# Nanobody binding to an alphaproteobacterial aldolase

The target is an aldolase from Alphaproteobacteria, and the sequence used here may be a single domain of it. The nanobody's site lies mostly on helices, where hydrophobic side chains sit among charged and polar ones.

Target sequence: MTTFDDRAQAFEAKFAHDLDLRFQARARCNKLLGQWAADILGLDAAQTEEYAAEVVSADLQHPGHDDVLNKITSDIAAHKHSQFTAEDVKRQMAEFLSQASEEVLEAT

Starting nanobody (VHH): QWQLVESGGGLVQAGGSLRLSCTASGFISNILLMGWYRQTAGNEREWVALIDSGGKTTYADSVKGRFTISRDNAKNTVYLQMNSLKPEDTAVYYCTAVQESPNGYLKLYWGQGTPVTVSS

Co-folded model of the target and the binder:
Amino acid sequence: MTTFDDRAQAFEAKFAHDLDLRFQARARCNKLLGQWAADILGLDAAQTEEYAAEVVSADLQHPGHDDVLNKITSDIAAHKHSQFTAEDVKRQMAEFLSQASEEVLEAT
Amino acid sequence: QWQLVESGGGLVQAGGSLRLSCTASGFISNILLMGWYRQTAGNEREWVALIDSGGKTTYADSVKGRFTISRDNAKNTVYLQMNSLKPEDTAVYYCTAVQESPNGYLKLYWGQGTPVTVSS
């Protein structure tokens, strides 16, 4: 399994010359990650949609992935007895980044 | 198909106020986020404020307490009320929106920008 940094670099290389596809894949990743975190937080369906939008919004604020990672890690730490760590969030993000990239490139 | 149309920019004295508006014109659905960025000469666009369809807002630290974003979902319009303006707020202000297509994919849109100048 590669590190998060390696997965993020592979993502950037894969979409280097199509910024619309890059945004689509990145936004899809953030939606998936938000849904995953909302489940951990015990949110209902309407709250889950709102939380996923908050994750997409966080990613739009500053360059890089730190706004998203910090948001989710902080929310989990503050809200739940869960043993999920910052490393768990990074690992999940790396998996969803790969999944979202494949989905966007396979475009139905 | 559809576009973001901005208005409300201009010249204002320091300490003054402006209200920007931006409307998504044409046939549209499922606008997840709307918001504002700004750009000064020689710099990258920076986030100012975002609002989701449920009305939840975020602001850059440099404008918090002075700027207020609001949204009229029925008109697909976002507003930025800018109070206590400073010369540092001088920039071209861009409207942005994120739409979710029927396929579930998200697309980012930008307006043409509206210049705001704050004189000292």

All structures and effects on binding come from a computer model, not from measurement. Residues are numbered sequentially along each chain rather than by an antibody scheme.

In the starting design, CDR1 rests on target A53, V56 and S57, while CDR2 meets target E54, S57 and L60. CDR3 covers target F23, A27, K31 and V56 and reaches E103 and V104. From the binder's framework, Y37 hydrogen-bonds to the backbone of target L60, and W47 lies against target Q61 and H62. Each trial makes substitutions in the baseline, meaning the best binder so far, and is compared with it.

## CDR3 around target F23 and K31

In trial 1, L106V/K107Y is predicted to strongly disfavor complex formation. In the baseline, binder L106 sits against target A27, K31 and V56, while binder K107 only grazes target F23. The variant cannot be placed reliably on the target. Valine may be too short to fill the leucine's space, but its effect cannot be separated from that of the tyrosine.

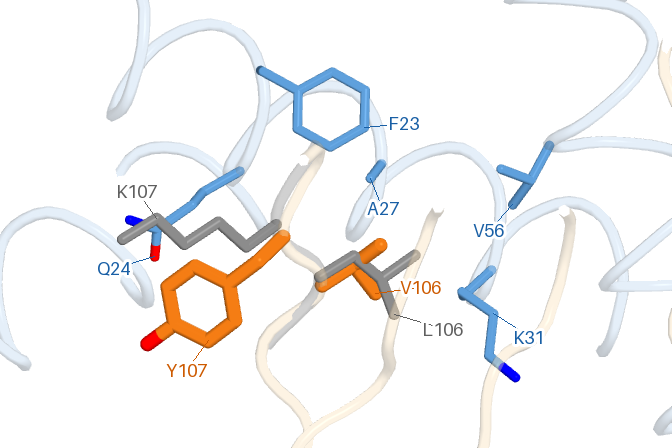
L106V/K107Y near target F23, Q24, A27, K31 and V56, with old side chains in gray, new ones in orange and target residues in blue. Here and below, any dashes link polar atoms that lie close in one sampled model; the text follows the consensus of the predictions, so the two can differ.

After K107M in trial 2, the predicted affinity for the target is lower. Methionine lies against target Q24, where lysine has only its glancing contact with target F23. The new packing brings no net benefit, which suggests that the lysine's charge or polarity is useful at this position.

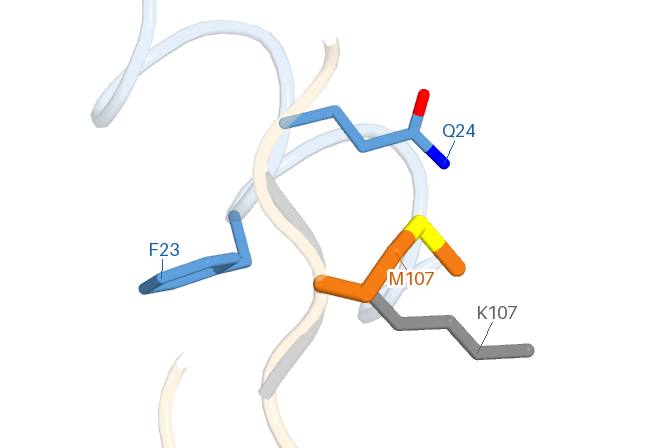
K107M beside target F23 and Q24.

Trial 3, K107V, may render the binder less potent than the baseline, according to the model. No dependable pose emerges, so the valine's contacts are unknown. Like methionine, it replaces a charge near target F23 with a hydrophobic group.

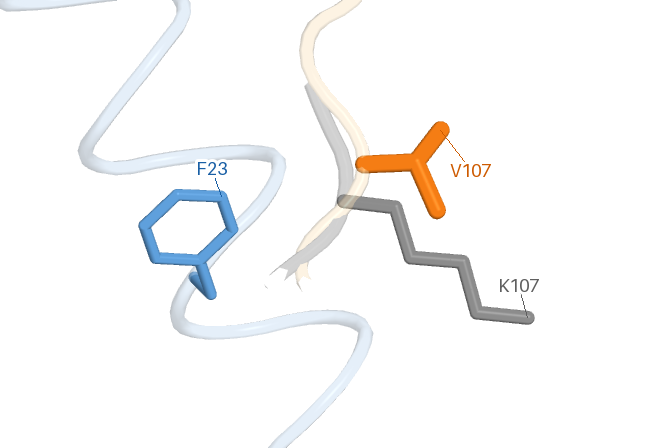
K107V beside target F23.

In trial 4, K107V/L108W is expected to weigh heavily against complex formation. Binder L108 rests on target F23 in the baseline, and the variant's placement is uncertain. The pair fares worse than K107V alone, so tryptophan probably adds a penalty, perhaps because its rigid rings fit poorly beside the phenylalanine.

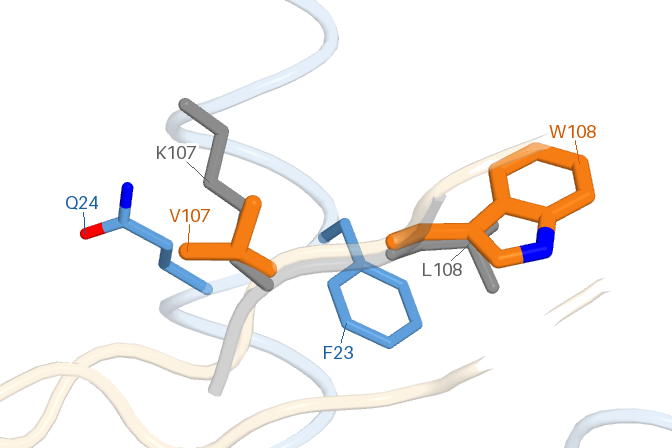
K107V/L108W laid onto the baseline pose, with target F23 and Q24.

After E100K in trial 5, the computed affinity is much lower. Binder E100 forms a salt bridge with target K31, and reversing its charge would bring two positive groups together. Repulsion is a plausible cause, although there is no trustworthy structure of the variant to confirm it.

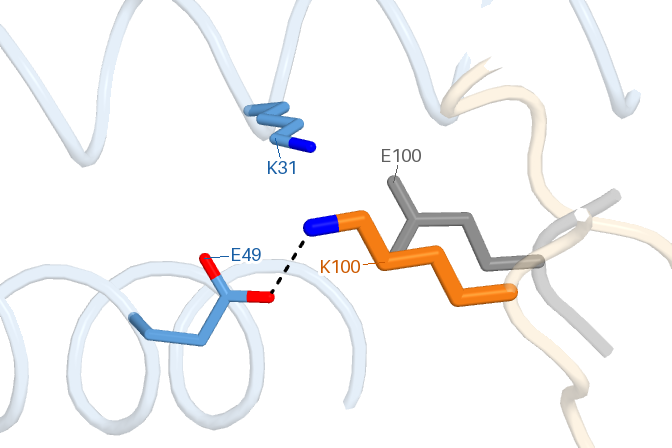
E100K with target K31 and E49.

Trial 6, L108I, is predicted to leave the binder far less potent at binding the target. The leucine contacts target F23, whereas the isoleucine variant has no well-defined binding mode. The two side chains are equal in size and similarly hydrophobic, so shape is the likely issue: isoleucine branches closer to the backbone.

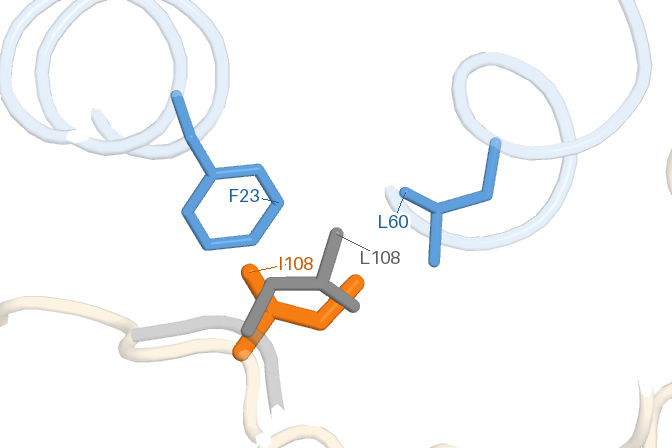
L108I with target F23 and L60.

## CDR2 and CDR3 across the helices

In trial 7, L50Y strongly disfavors complex formation in the model. Binder L50, in CDR2, fits against target S57 and L60. The tyrosine variant cannot be positioned with confidence, possibly because a long aromatic side chain needs more room than this helix surface offers.

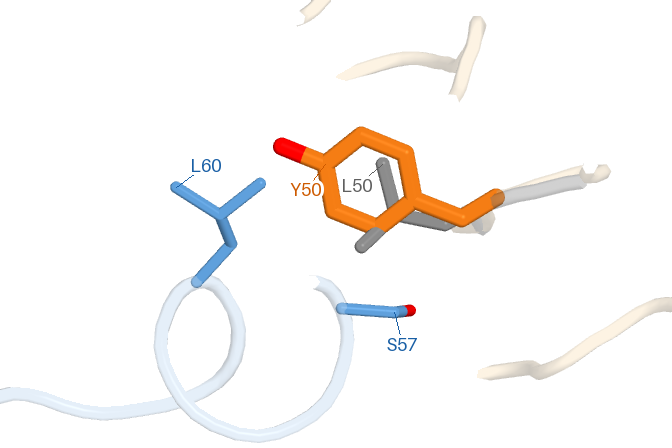
L50Y laid onto the baseline pose, with target S57 and L60.

After L106F in trial 8, the modelled affinity is lower. Phenylalanine keeps the leucine's contacts with target A27, K31 and V56 and also reaches target F23. Elsewhere, however, binder L50 loses its packing with target L60, binder K56 loses its packing with target E54, and binder E100 comes close to the like-charged target E49. The larger ring seems to shift the binder, so that a local gain costs contacts across the interface.

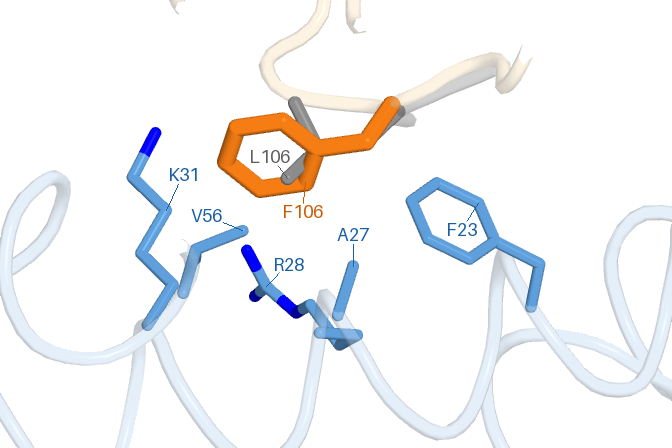
L106F among target F23, A27, R28, K31 and V56.

Trial 9, T58S/L108N, may make the binder less potent than the baseline, by the model's estimate. Binder T58 only brushes target S57 and Q61, while binder L108 lies on target F23. The variant's contacts are unresolved. A small polar asparagine would cover the aromatic ring poorly, but neither substitution is tested alone.

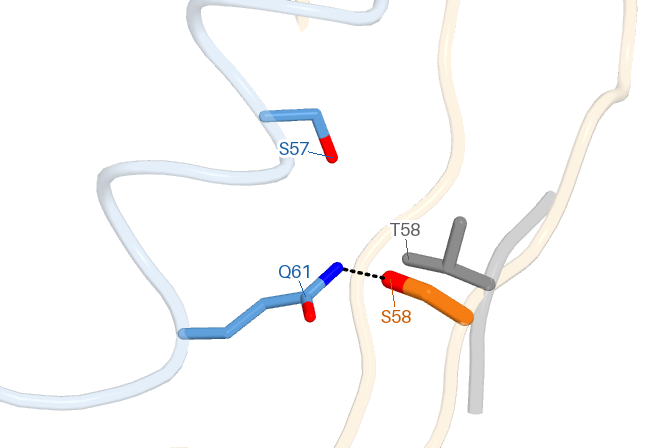
T58S beside target S57 and Q61.

In trial 10, K107W is predicted to disfavor complex formation. Tryptophan leans on target Q24, as methionine does, in place of the lysine's light touch on target F23. Methionine, valine and tryptophan differ widely in shape yet all fall behind, which points to the loss of lysine as the shared cause.

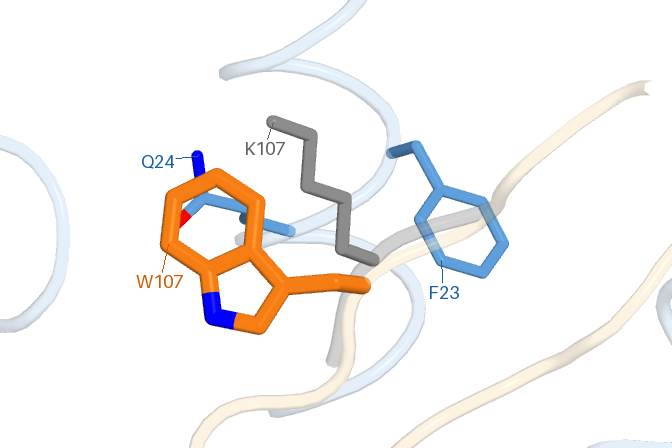
K107W beside target F23 and Q24.

## CDR1 and its surroundings, along target A53 to L60

After L32M in trial 11, the predicted affinity is higher. Binder L32 contacts target A53, and methionine keeps that contact while extending to target V56. Its longer, flexible chain probably follows this small hydrophobic patch more closely. L32M is carried forward in the new baseline.

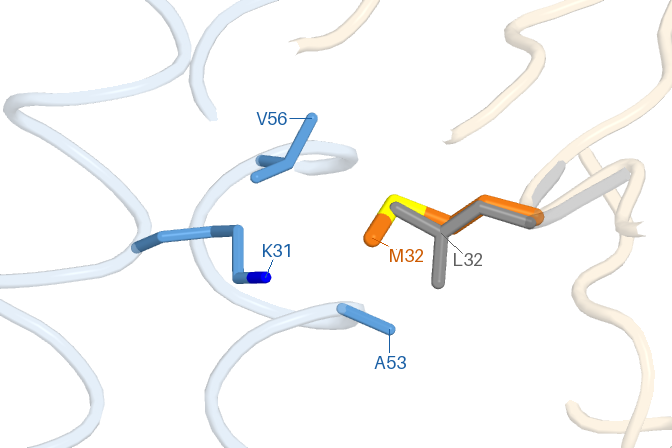
L32M with target K31, A53 and V56.

Trial 12, M32L/V98I, is expected to render the binder far less potent than the baseline. It reverts the methionine that lies on target A53 and V56, and it enlarges binder V98, a CDR3 residue touching target F23. No reliable pose results. The reversion presumably gives back the gain of trial 11, and the size of the drop suggests that isoleucine also fits poorly beside target F23.

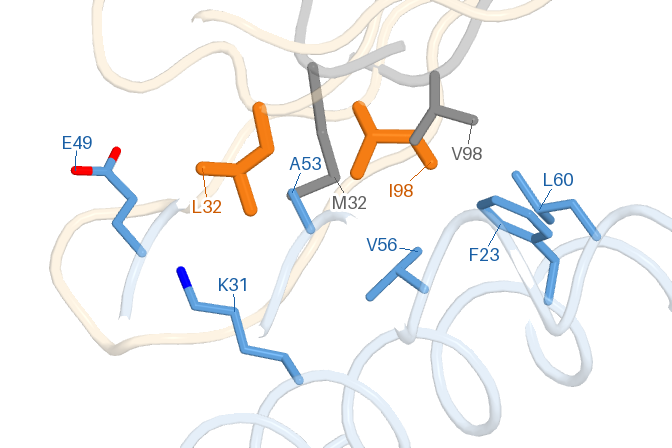
M32L/V98I with target F23, K31, E49, A53, V56 and L60.

In trial 13, L50Q/T58S is computed to disfavor complex formation by a wide margin. Glutamine puts a polar amide where binder L50 meets target S57 and L60, and serine removes a methyl group near target S57 and Q61. The model cannot settle on a placement for the variant. Loss of the leucine's hydrophobic packing is a reasonable explanation, though T58S may contribute.

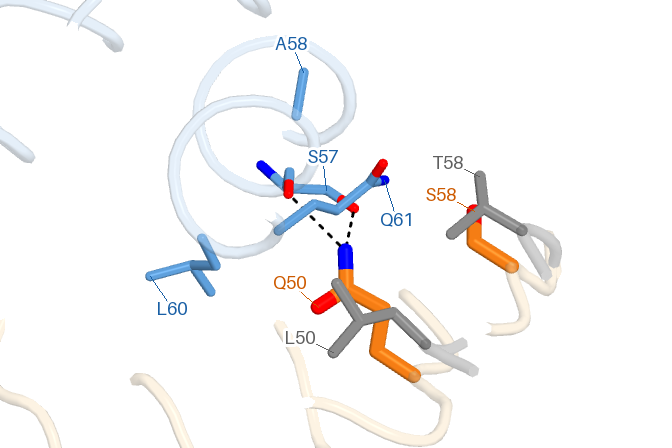
L50Q/T58S with target S57, A58, L60 and Q61.

After L33V in trial 14, the predicted affinity is about the same. Binder L33 lies on target V56 and S57, whereas valine lies on target S57 and L60. Binder T58 gains a hydrogen bond to target Q61, and binder D52 trades one acidic neighbor, target E50, for another, target E54. These changes appear to balance, and the baseline keeps its leucine.

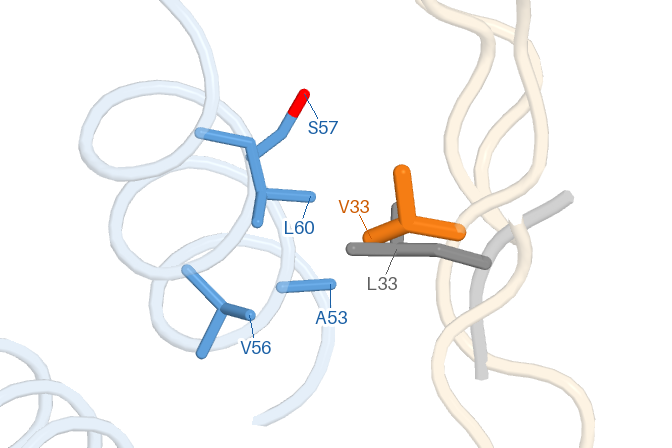
L33V with target A53, V56, S57 and L60.

Trial 15, L33S, may leave the binder much less potent, according to the prediction. The leucine's packing against target V56 and S57 gives way to an uncertain pose. Since valine is tolerated, the position seems to need some hydrophobic bulk, which the small, polar serine lacks.

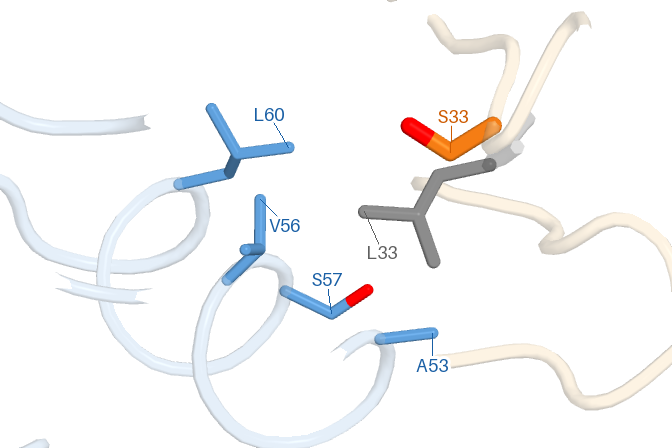
L33S with target A53, V56, S57 and L60.

In trial 16, M32E is predicted to leave complex formation roughly unaffected. Methionine touches target A53 and V56, while glutamate makes no lasting contact with the target. Binder L33 also loses target V56, and binder E100 loses its salt bridge with target K31. Binder D52 does move away from the like-charged target E50, but the contacts do not fully explain why the variant holds level. The baseline keeps M32.

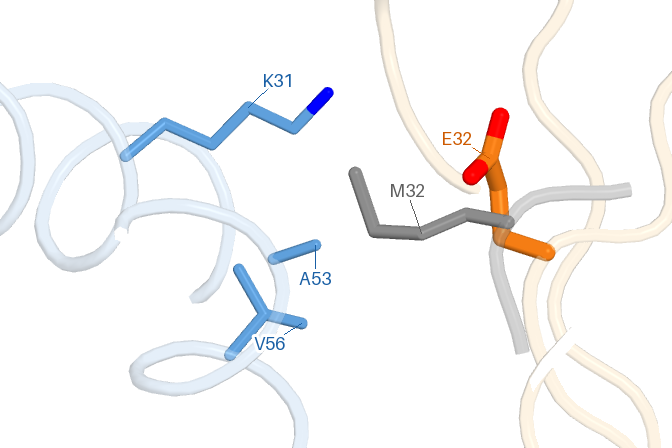
M32E with target K31, A53 and V56.

## CDR3 and CDR1 near target F23, L60 and V104

After L108R in trial 17, the computed affinity is higher. Arginine keeps the leucine's contact with target F23 and also reaches target L60, while the backbone of binder G104 gains a hydrogen bond to target K31. Its long, flexible stem can probably cover hydrophobic surface while the charged tip stays solvated, a combination that isoleucine, tryptophan and asparagine do not offer. L108R joins L32M in the baseline.

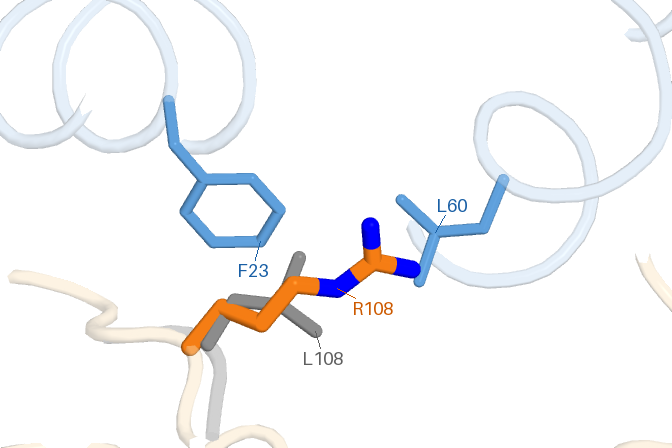
L108R with target F23 and L60.

Trial 18, L33I/Y105I, is predicted to render the binder more potent than the baseline. Binder I33 keeps the leucine's contacts with target V56 and S57 and adds target L60. Binder Y105, which in this baseline rests on target R28, V104 and A107, becomes an isoleucine against target Q24 and V104.

The surrounding contacts adjust as well. Binder D52 now touches target A53, binder T58 hydrogen-bonds to target Q61, binder E100 packs against target K31, and binder K56 is no longer near the like-charged target K71. In exchange, binder G104 loses its hydrogen bond to target K31, and binder R108 loses target L60. A closer overall fit may explain the gain, but neither substitution can be credited alone. Both are carried forward.

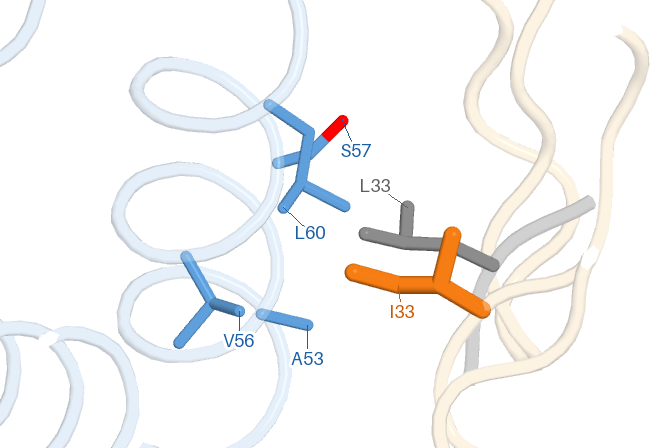
L33I with target A53, V56, S57 and L60.

## The whole interface

The best design overall is the one from trial 18, which carries L32M/L33I/Y105I/L108R. Its predicted binding is far better than that of the starting nanobody, and its interface is modelled with confidence.

Final sequence: QWQLVESGGGLVQAGGSLRLSCTASGFISNIMIMGWYRQTAGNEREWVALIDSGGKTTYADSVKGRFTISRDNAKNTVYLQMNSLKPEDTAVYYCTAVQESPNGILKRYWGQGTPVTVSS

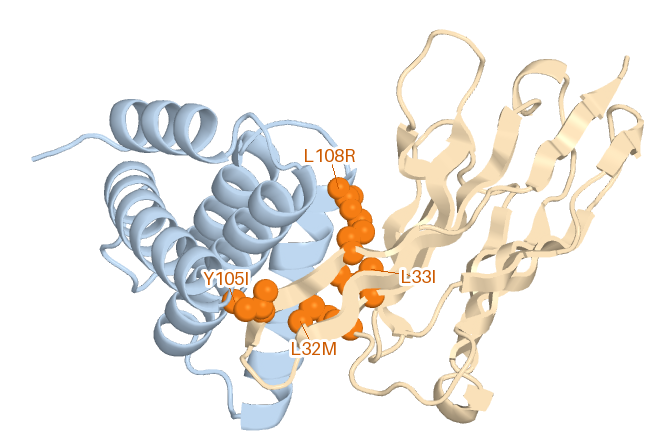
The final complex, with the target in pale blue, the binder in pale orange and the side chains that differ from the start as orange spheres.

Along target A53, V56, S57 and L60, the predictions favor medium-sized hydrophobic side chains, supplied by binder M32, I33 and L50. Position 32 also tolerates glutamate and position 33 valine, but serine at 33 and tyrosine at 50 are strongly disfavored. Around this patch, the final model has binder Y37 hydrogen-bonded to the backbone of target L60, binder W47 and T58 against target Q61, and binder K56 in a salt bridge with target E54.

Around target F23, A27 and K31, the predictions favor particular shapes and matching charges in CDR3. The preferred binder residues are valine at 98, glutamate at 100, leucine at 106, lysine at 107 and a long, flexible arginine at 108, with isoleucine at 105 supported only in combination with I33. They argue against a positive charge at binder position 100, isoleucine at 108, hydrophobic replacements at 107, and aromatic bulk at 106 to 108, even where it adds a local contact.